Scientist: The target is the probable transcription termination protein NusA from the TACK group.

Target sequence: MPDKITWSTQELELLSLFQRVSGVTARDCVIDNKMNRVIFLVNPNEIGLAIGRKGSCVRALENIIKKPVEIVAYSEDPVQLIKNVLNPKYISEVRLSERADGSKIAIVVLVSPRFQGAVVGLGGKHAEKARLLVRRYFDIADVRIVAQT

Starting binder: MELTREQAKELIREYVSSDISAEDMDEFAEIMVNRVNDAAAGFDLSDEELEDVREYYKRYFLRDLKELLEKLQQ

Predicted structure:
């Protein structure tokens, strides 16, 4: 985890609100203005608590924040974080690779092209979430989703 | 419990639009079923927690699809 994450006043207020509503202390909060959502990173064993009975915690947060709220299981391993975002059931492997310019990318290999829609998400929302998070926590510039190689 | 393809189609017709081609409906329902039923894959959740997660993902998918289709008509 990068030691350089610094929270704005808005992010601190969102983290405080999240704890008060869900009882869970999120590890991080990411405001995604491009896709109009707020993403909370929690420990994997706290996903159910963060969502709440029938989604009650998420609904309460959305009512106060006035934006969609998403919960992501955090991982110190970028491969596992990508799987947590994109759903590991449909992923054959995640390869970390380096471009000619020295930047790192993640290549997500699907078990079948038929699952591309479910993995990428409507409007590419899940793929963009993965890109946003790996850029934030790891030195990984892009996430590319491919069917079998 | 698990969401079926027919249940997904019913939810999409009711919440999003009844004016969706059969081909598009089949695709959206398949995406929904896969996303909802496997939303907690790899996590050790109780049956009750799993039900809560699935209910959340159903609602979230329907909202996302409605928003997407509205944007495509602008």
């Amino acid at each position: 985890m990068p030691d350089k994450i610094t929270w704005s006043t808005q992010e601190l207020e969102l983290l405080s609100l999240f704890q008060r509503v869900s009882g869970v202390t999120a590890r991080d909060c990411v405001i995604d203005n491009k896709m109009n959502r707020v993403i909370f990173l929690v420990n994997p064993n706290e996903i159910g608590l963060a969502i709440g009975r029938k989604g009650s915690c998420v609904r309460a947060l959305e009512n106060i924040i006035k934006k969609p709220v998403e919960i992501v299981a955090y991982s110190e391993d970028p491969v596992q974080l990508i799987k947590n975002v994109l759903n590991p059931k449909y992923i054959s492997e995640v390869r970390l690779s380096e471009r000619a310019d020295g930047s790192k990318i993640a290549i997500v290999v699907l078990v079948s092209p038929r699952f591309q829609g479910a993995v990428v998400g409507l409007g590419g929302k899940h793929a963009e979430k993965a890109r946003l998070l790996v850029r934030r926590y790891f030195d990984i510039a892009d996430v590319r989703i491919v069917a079998q190689t | 419990m698990e969401l079926t393809r027919e249940q997904a189609k019913e939810l999409i017709r009711e919440y999003v639009s009844s004016d969706i081609s059969a081909e598009d409906m089949d695709e959206f329902a398949e995406i929904m079923v896969n996303r909802v039923n496997d939303a907690a894959a790899g996590f050790d959740l109780s049956d009750e927690e799993l039900e809560d997660v699935r209910e959340y993902y159903k609602r979230y998918f329907l909202r996302d699809l409605k928003e997407l289709l509205e944007k495509l008509q602008q």

Every structure and binding outcome here comes from prediction rather than measurement.

What happens with Asp38→Gly and Gly42→Ser in the binder's second helix?

Colleague: Predicted binding is improved, so this mutant becomes the parent. Asp38 formed a salt bridge with target Lys89 and hydrogen bonds with Asn87 and Tyr90, whereas glycine only grazes them. Ser42 adds a contact with target Pro88. Removing a side chain may let the helix settle closer, but neither mutation can be credited separately.

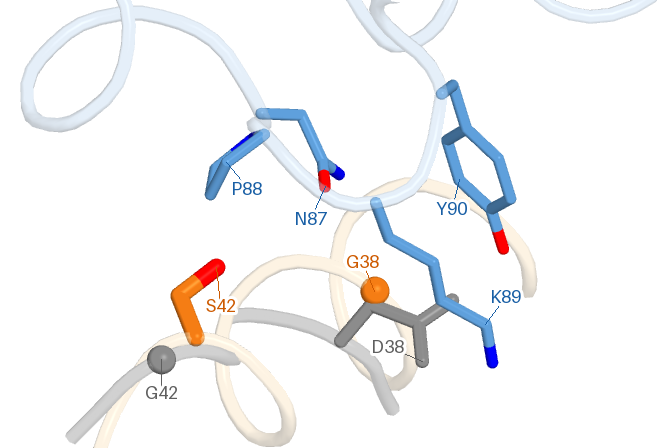
Binder Asp38→Gly and Gly42→Ser beside target Asn87, Pro88, Lys89 and Tyr90, with old side chains gray, new ones orange and target residues blue. Dashes in these pictures mark polar contacts in a single prediction; the text goes by what most predictions agree on, which may be fewer bonds.

Scientist: And Arg35→Phe in the second helix, with Leu68→Tyr in the third?

Colleague: The pair is predicted to boost binding and is carried forward. Arg35 hydrogen-bonded to target His126 and the backbone of Val85 and Leu86, but brought its positive charge near Lys129. Phenylalanine rests against His126 without that repulsion, which may help. Tyr68, like the leucine, lies against target Leu122 and could also contribute.

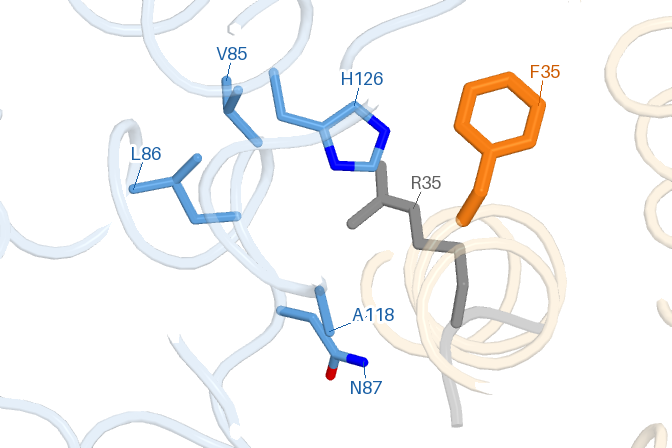
Binder Arg35→Phe with target Val85, Leu86, Asn87, Ala118 and His126.

Scientist: What about Phe35→Met?

Colleague: Predicted binding is essentially unchanged, and the parent stays. Methionine keeps the contact with target His126 and adds Ala118, while a few hydrophobic contacts elsewhere drop away. An aromatic ring seems unnecessary here.

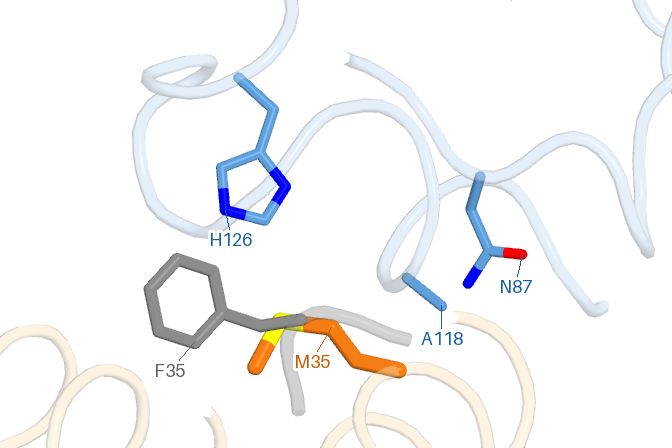
Binder Phe35→Met with target Asn87, Ala118 and His126.

Scientist: How does Asp64→Pro fare in the third helix?

Colleague: It ranks far lower. Asp64 made a salt bridge with target Lys125, and the mutant cannot be placed reliably on the target. Proline lacks both the charge and the backbone amide hydrogen a helix needs, so it probably distorts this segment.

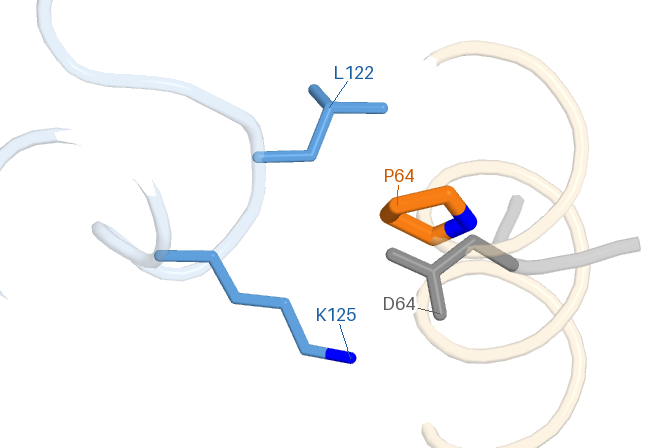
Binder Asp64→Pro with target Leu122 and Lys125.

Scientist: Take Asn34→Gly in the second helix, plus Phe43→Tyr in the following loop.

Colleague: Predicted affinity is lower. Asn34 lay against target Tyr90, while glycine offers only a backbone hydrogen bond and may loosen the helix. Phe43 touched target Ile47 and Ala73, but tyrosine keeps only Ile47, perhaps because its hydroxyl suits that nonpolar spot poorly. Either mutation could be responsible.

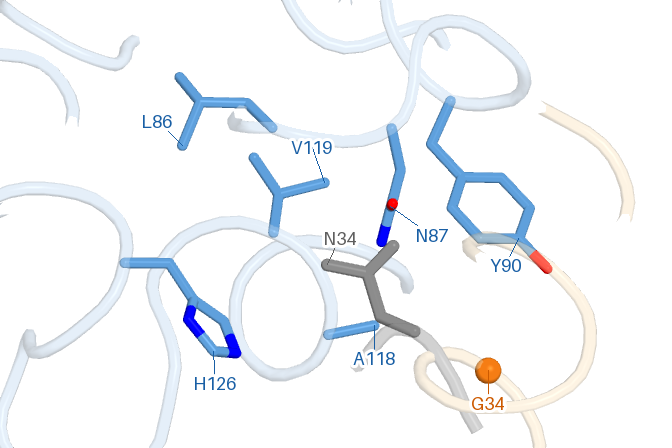
Binder Asn34→Gly with target Asn87, Tyr90, Ala118 and neighbors.

Scientist: And Asn34→Ala alone?

Colleague: This one ranks level with the parent. Alanine still touches target Tyr90 and adds a backbone hydrogen bond to it, so the asparagine's amide looks dispensable. Binder Phe43 loses target Ala73 here too, which suggests that loss alone does not explain the previous result.

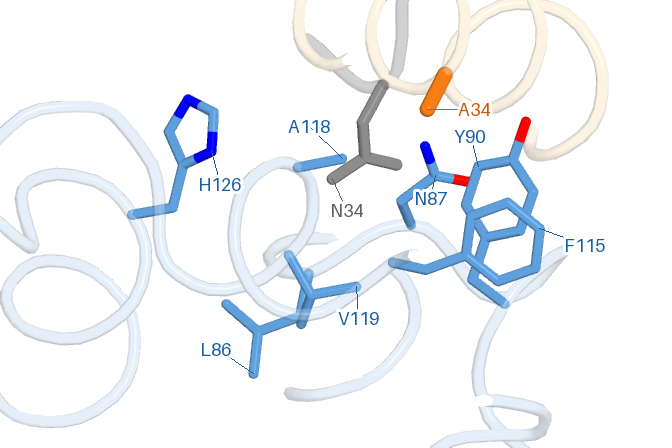
Binder Asn34→Ala with target Tyr90, Phe115, Ala118 and neighbors.

Scientist: What do Gly38→Tyr and Ser42→Lys do?

Colleague: They are predicted to diminish binding. Gly38 only skimmed target Asn87, and Ser42 has no persistent partner in this parent. Tyr38 meets target Asn87 and Pro88 and hydrogen-bonds to the Lys83 backbone, while Lys42 bonds to the Asn84 backbone. Those gains don't explain the decline, though the added bulk might hinder a close approach.

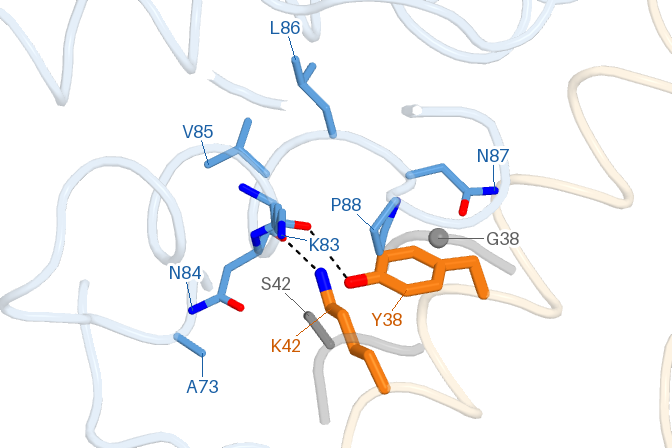
Binder Gly38→Tyr and Ser42→Lys with target Lys83, Asn84, Asn87 and Pro88.

Scientist: How about Tyr56→Trp with Asp64→Pro, both in the third helix?

Colleague: Predicted binding is sharply reduced. In the parent, Tyr56 leans on target Val58 and Asp64 pairs with Lys125, but the mutant yields no trustworthy arrangement. Proline did that by itself, so we learn little about tryptophan at 56.

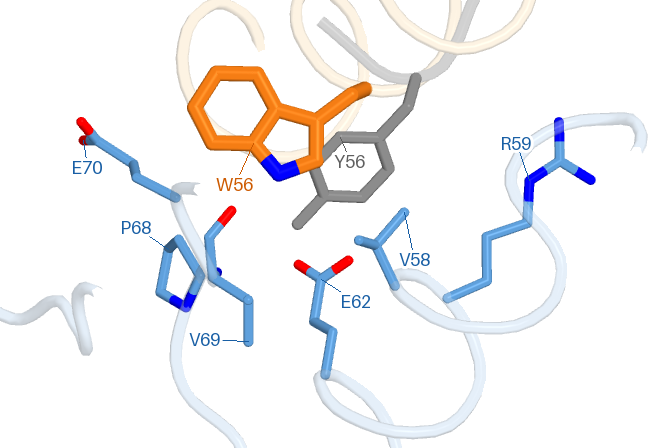
Binder Tyr56→Trp, overlaid on the parent's pose, with target Val58, Glu62, Val69 and Glu70.

Scientist: And Phe35→Arg with Gly38→His?

Colleague: The mutant ranks lower. Arginine regains its hydrogen bonds to target Val85, Leu86 and His126, but again sits near the like-charged Lys129. His38 reaches target Lys89, where glycine left open space. That fits a preference for an uncharged 35 and a small 38, without separating the two.

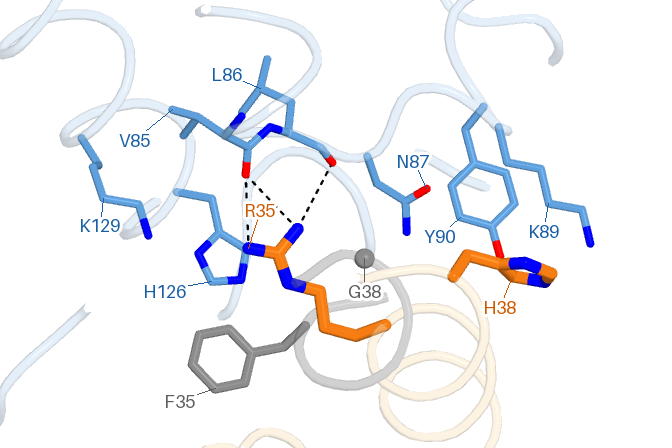
Binder Phe35→Arg and Gly38→His with target Lys89, His126, Lys129 and neighbors.

Scientist: What comes of Glu48→Asp and Arg63→Phe in the third helix?

Colleague: Predicted affinity holds about steady, so neither is kept. Glu48 paired with target Arg53 and Arg63 with target Glu62, and neither replacement finds a lasting partner. These salt bridges apparently add little, perhaps because water competes for the charges.

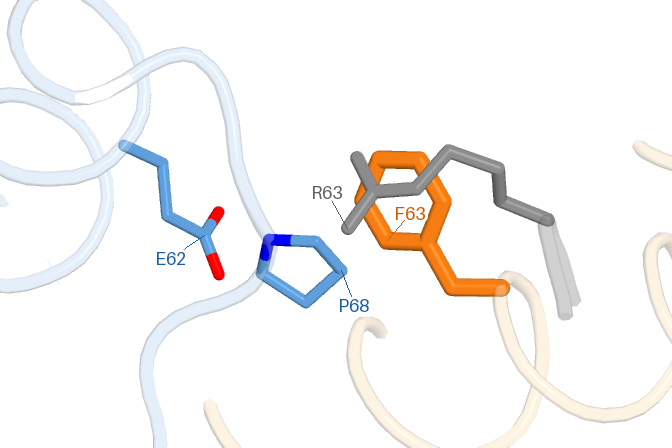
Binder Arg63→Phe with target Glu62 and Pro68.

Scientist: What about Arg59→Trp, in the same helix?

Colleague: Predicted binding is about the same. The binder's Arg59 lay against the target's own Arg59, whereas tryptophan makes no consistent contact. Losing that contact may be offset by separating the positive charges.

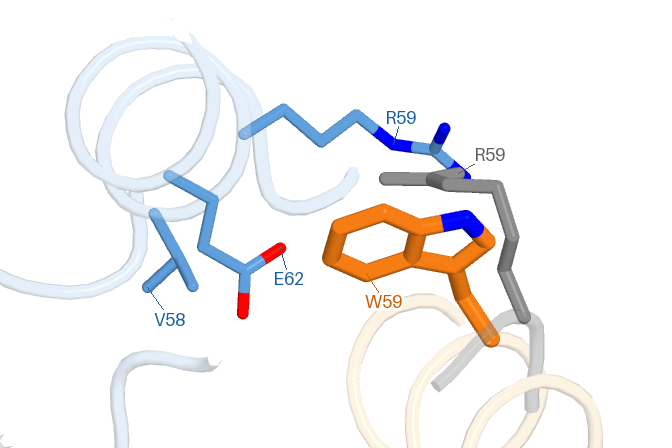
Binder Arg59→Trp with target Val58, Arg59 and Glu62.

Scientist: And Asn34→Asp with Arg59→Lys?

Colleague: The ranking hardly moves. Asp34 keeps target Tyr90 and adds a contact with Phe115 and a salt bridge to Arg114. Lys59 no longer rests on target Arg59, yet its charge stays close. Gains and losses may cancel, or both may be minor.

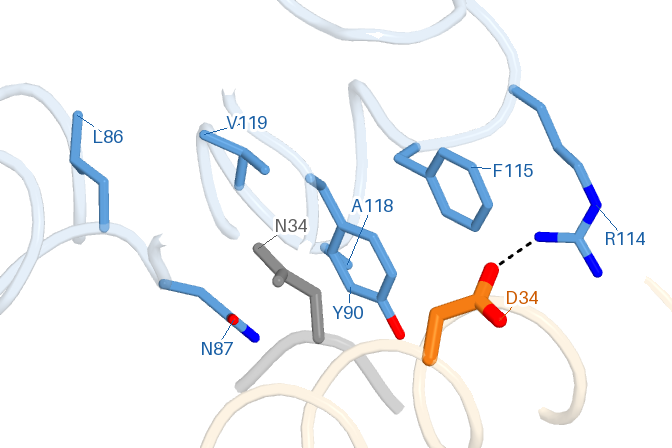
Binder Asn34→Asp with target Tyr90, Arg114, Phe115 and neighbors.

Scientist: How do Ile31→Met in the second helix and Asp64→Phe in the third fare?

Colleague: Predicted affinity is much lower. Ile31 covered target Gly117 and Ala118, and methionine trades Ala118 for Leu122. Phe64 touches target Lys125 but cannot form aspartate's salt bridge. Losing a polar partner for that lysine is a plausible cause, as is a poorer fit at 31.

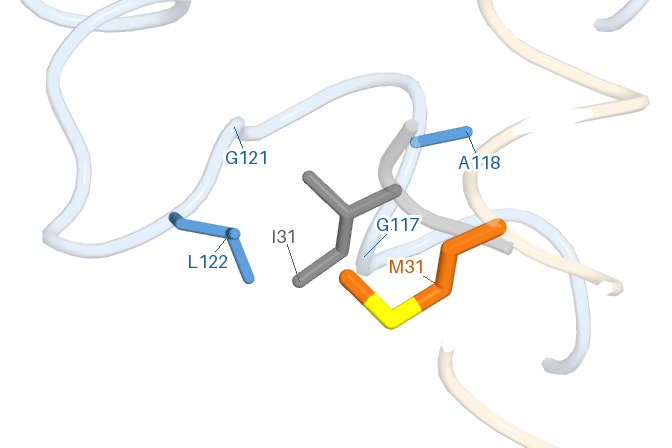
Binder Ile31→Met with target Gly117, Ala118, Gly121 and Leu122.

Scientist: What does Val53→Ala do in the third helix?

Colleague: It is predicted to boost binding and gives a new parent. Valine pressed against target Ile51, which alanine only brushes. Binder Glu49 gains target Gly48, while binder Leu45 loses Ile47. The contacts don't clearly explain the gain, but alanine favors helices more than valine does and may let this one seat better.

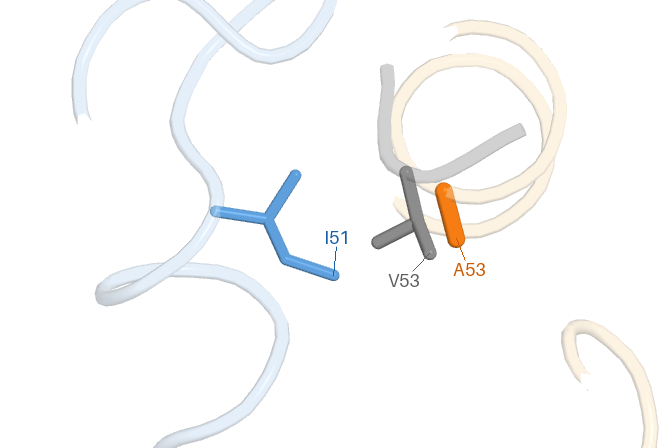
Binder Val53→Ala with target Ile51.

Scientist: And Glu48→Asn with Tyr60→Gln, along that helix?

Colleague: Predicted binding is improved, and both are carried forward. Glu48 was by now scarcely reaching target Arg53, and asparagine has no regular partner. Tyr60 hydrogen-bonded to target Glu70 and touched His126, while glutamine simply lies against Glu70. Binder Tyr56 switches its hydrogen bond from the target's Val69 backbone to Ile71. A slimmer residue 60 may permit that adjustment, though its effect is not isolated.

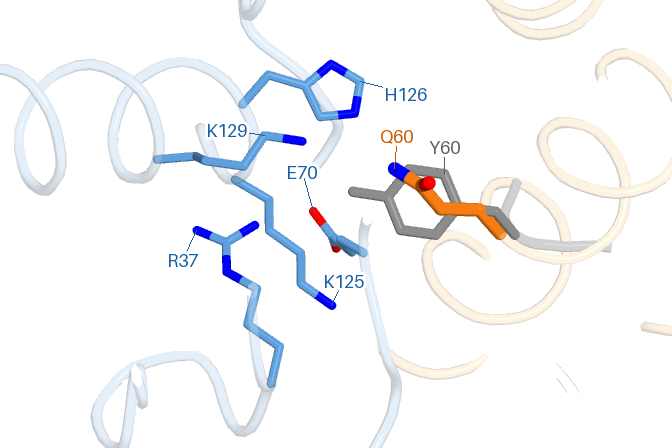
Binder Tyr60→Gln with target Glu70, Lys125, His126 and neighbors.

Scientist: What about Asp64→Gln?

Colleague: Predicted binding is effectively unchanged, so aspartate stays. In this parent it pairs with target Lys125 but sits near the like-charged Glu70. Glutamine still touches Lys125 and hydrogen-bonds to Glu70. Relieving the repulsion may compensate for the salt bridge, so a negative charge appears optional.

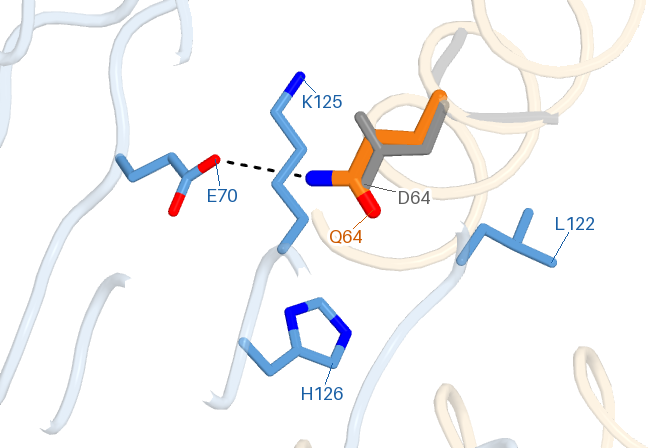
Binder Asp64→Gln with target Glu70, Leu122, Lys125 and His126.

Scientist: And Arg59→Trp together with Asp64→Trp?

Colleague: That mutant ranks far below the parent. Trp59 gives up arginine's contact with target Arg59 and its salt bridge to Glu62. Trp64 touches target Lys125 without pairing with its charge. Since Trp59 was tolerated in an earlier parent, suspicion falls mainly on the bulky ring at 64.

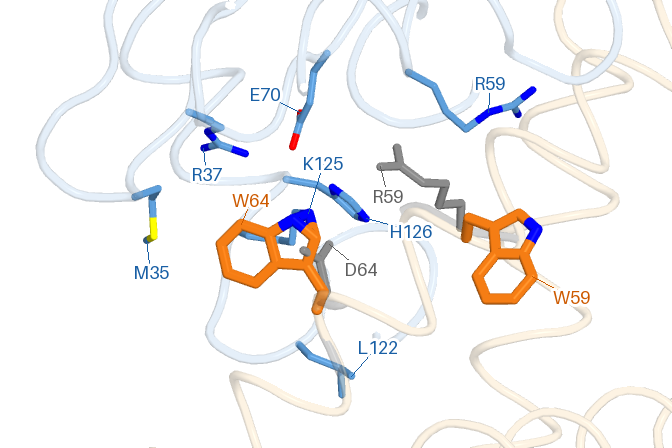
Binder Asp64→Trp and Arg59→Trp with target Arg59, Glu70, Lys125 and neighbors.

Scientist: How about Glu55→Tyr and Gln60→Met in the third helix?

Colleague: There is no clear change in predicted affinity. Tyr55 lies along target Lys54 as glutamate did, and Met60 takes over glutamine's contact with Glu70. Binder Asp52 stops resting against Lys54. Neither mutated position seems to depend on its earlier polar group.

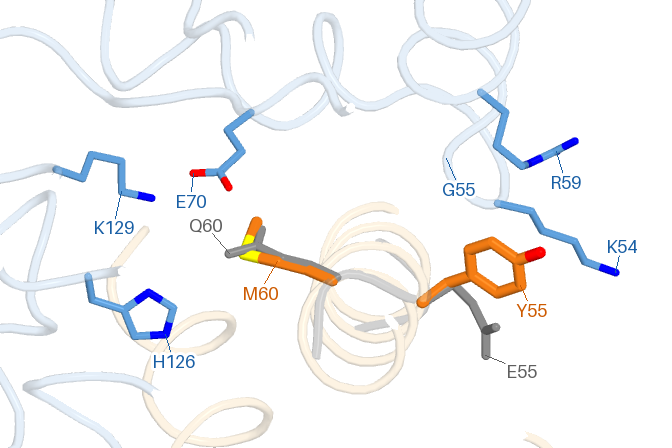
Binder Gln60→Met and Glu55→Tyr with target Lys54, Glu70 and neighbors.

Scientist: And Arg59→Lys by itself?

Colleague: It ranks alongside the parent, which is retained. Lysine preserves the salt bridge with target Glu62 and drops the contact with target Arg59, again suggesting a forgiving position.

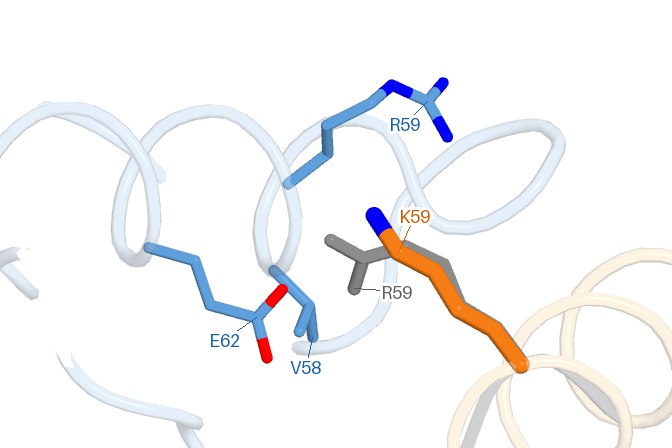
Binder Arg59→Lys with target Val58, Arg59 and Glu62.

Scientist: Which design comes out best overall?

Colleague: The one carrying Arg35→Phe, Asp38→Gly, Gly42→Ser, Glu48→Asn, Val53→Ala, Tyr60→Gln and Leu68→Tyr. It ranks far above the start, and its interface is predicted with confidence.

Its sequence is: MELTREQAKELIREYVSSDISAEDMDEFAEIMVNFVNGAAASFDLSDNELEDAREYYKRQFLRDLKEYLEKLQQ

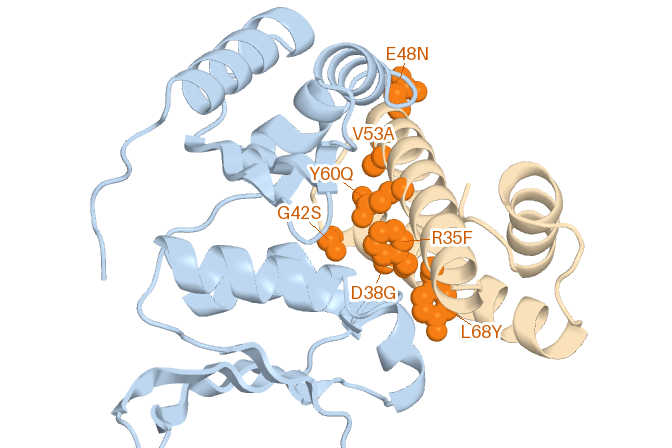
The whole final complex, with the target pale blue, the binder pale orange and side chains that differ from the start as orange spheres.

Scientist: So what does this target want from a binder?

Colleague: The predictions favor two helices with nonpolar contacts and small residues at close approaches. On the binder's second helix, Ile31 covers target Gly117, Asn34 meets Tyr90 and Phe115, and position 35 suits phenylalanine or methionine against Ala118 and His126. Gly38 and Ser42 fit beside target Asn87 and Pro88, and the loop's Phe43 reaches Ile47 and Ala73.

On the third helix, Asp52 sits by target Gly52 through Lys54, and Tyr56 meets Ile51 and Val58. Binder Phe28, Phe61, Leu65 and Tyr68 surround target Leu122. Most of those residues were never varied alone, so their importance is inferred from the modelled structure. Alanine is favored over valine at 53, glutamine or methionine suits 60, and 64 takes aspartate or glutamine beside target Lys125. Positions 48, 55, 59 and 63 look tolerant.

The clearest thing to avoid is proline at 64. Paired mutations also argue against aromatic rings there, arginine at 35, bulk at 38 and 42, and, less certainly, Met31, Gly34 and Tyr43. Extra hydrogen bonds and salt bridges do not reliably raise predicted affinity on this surface.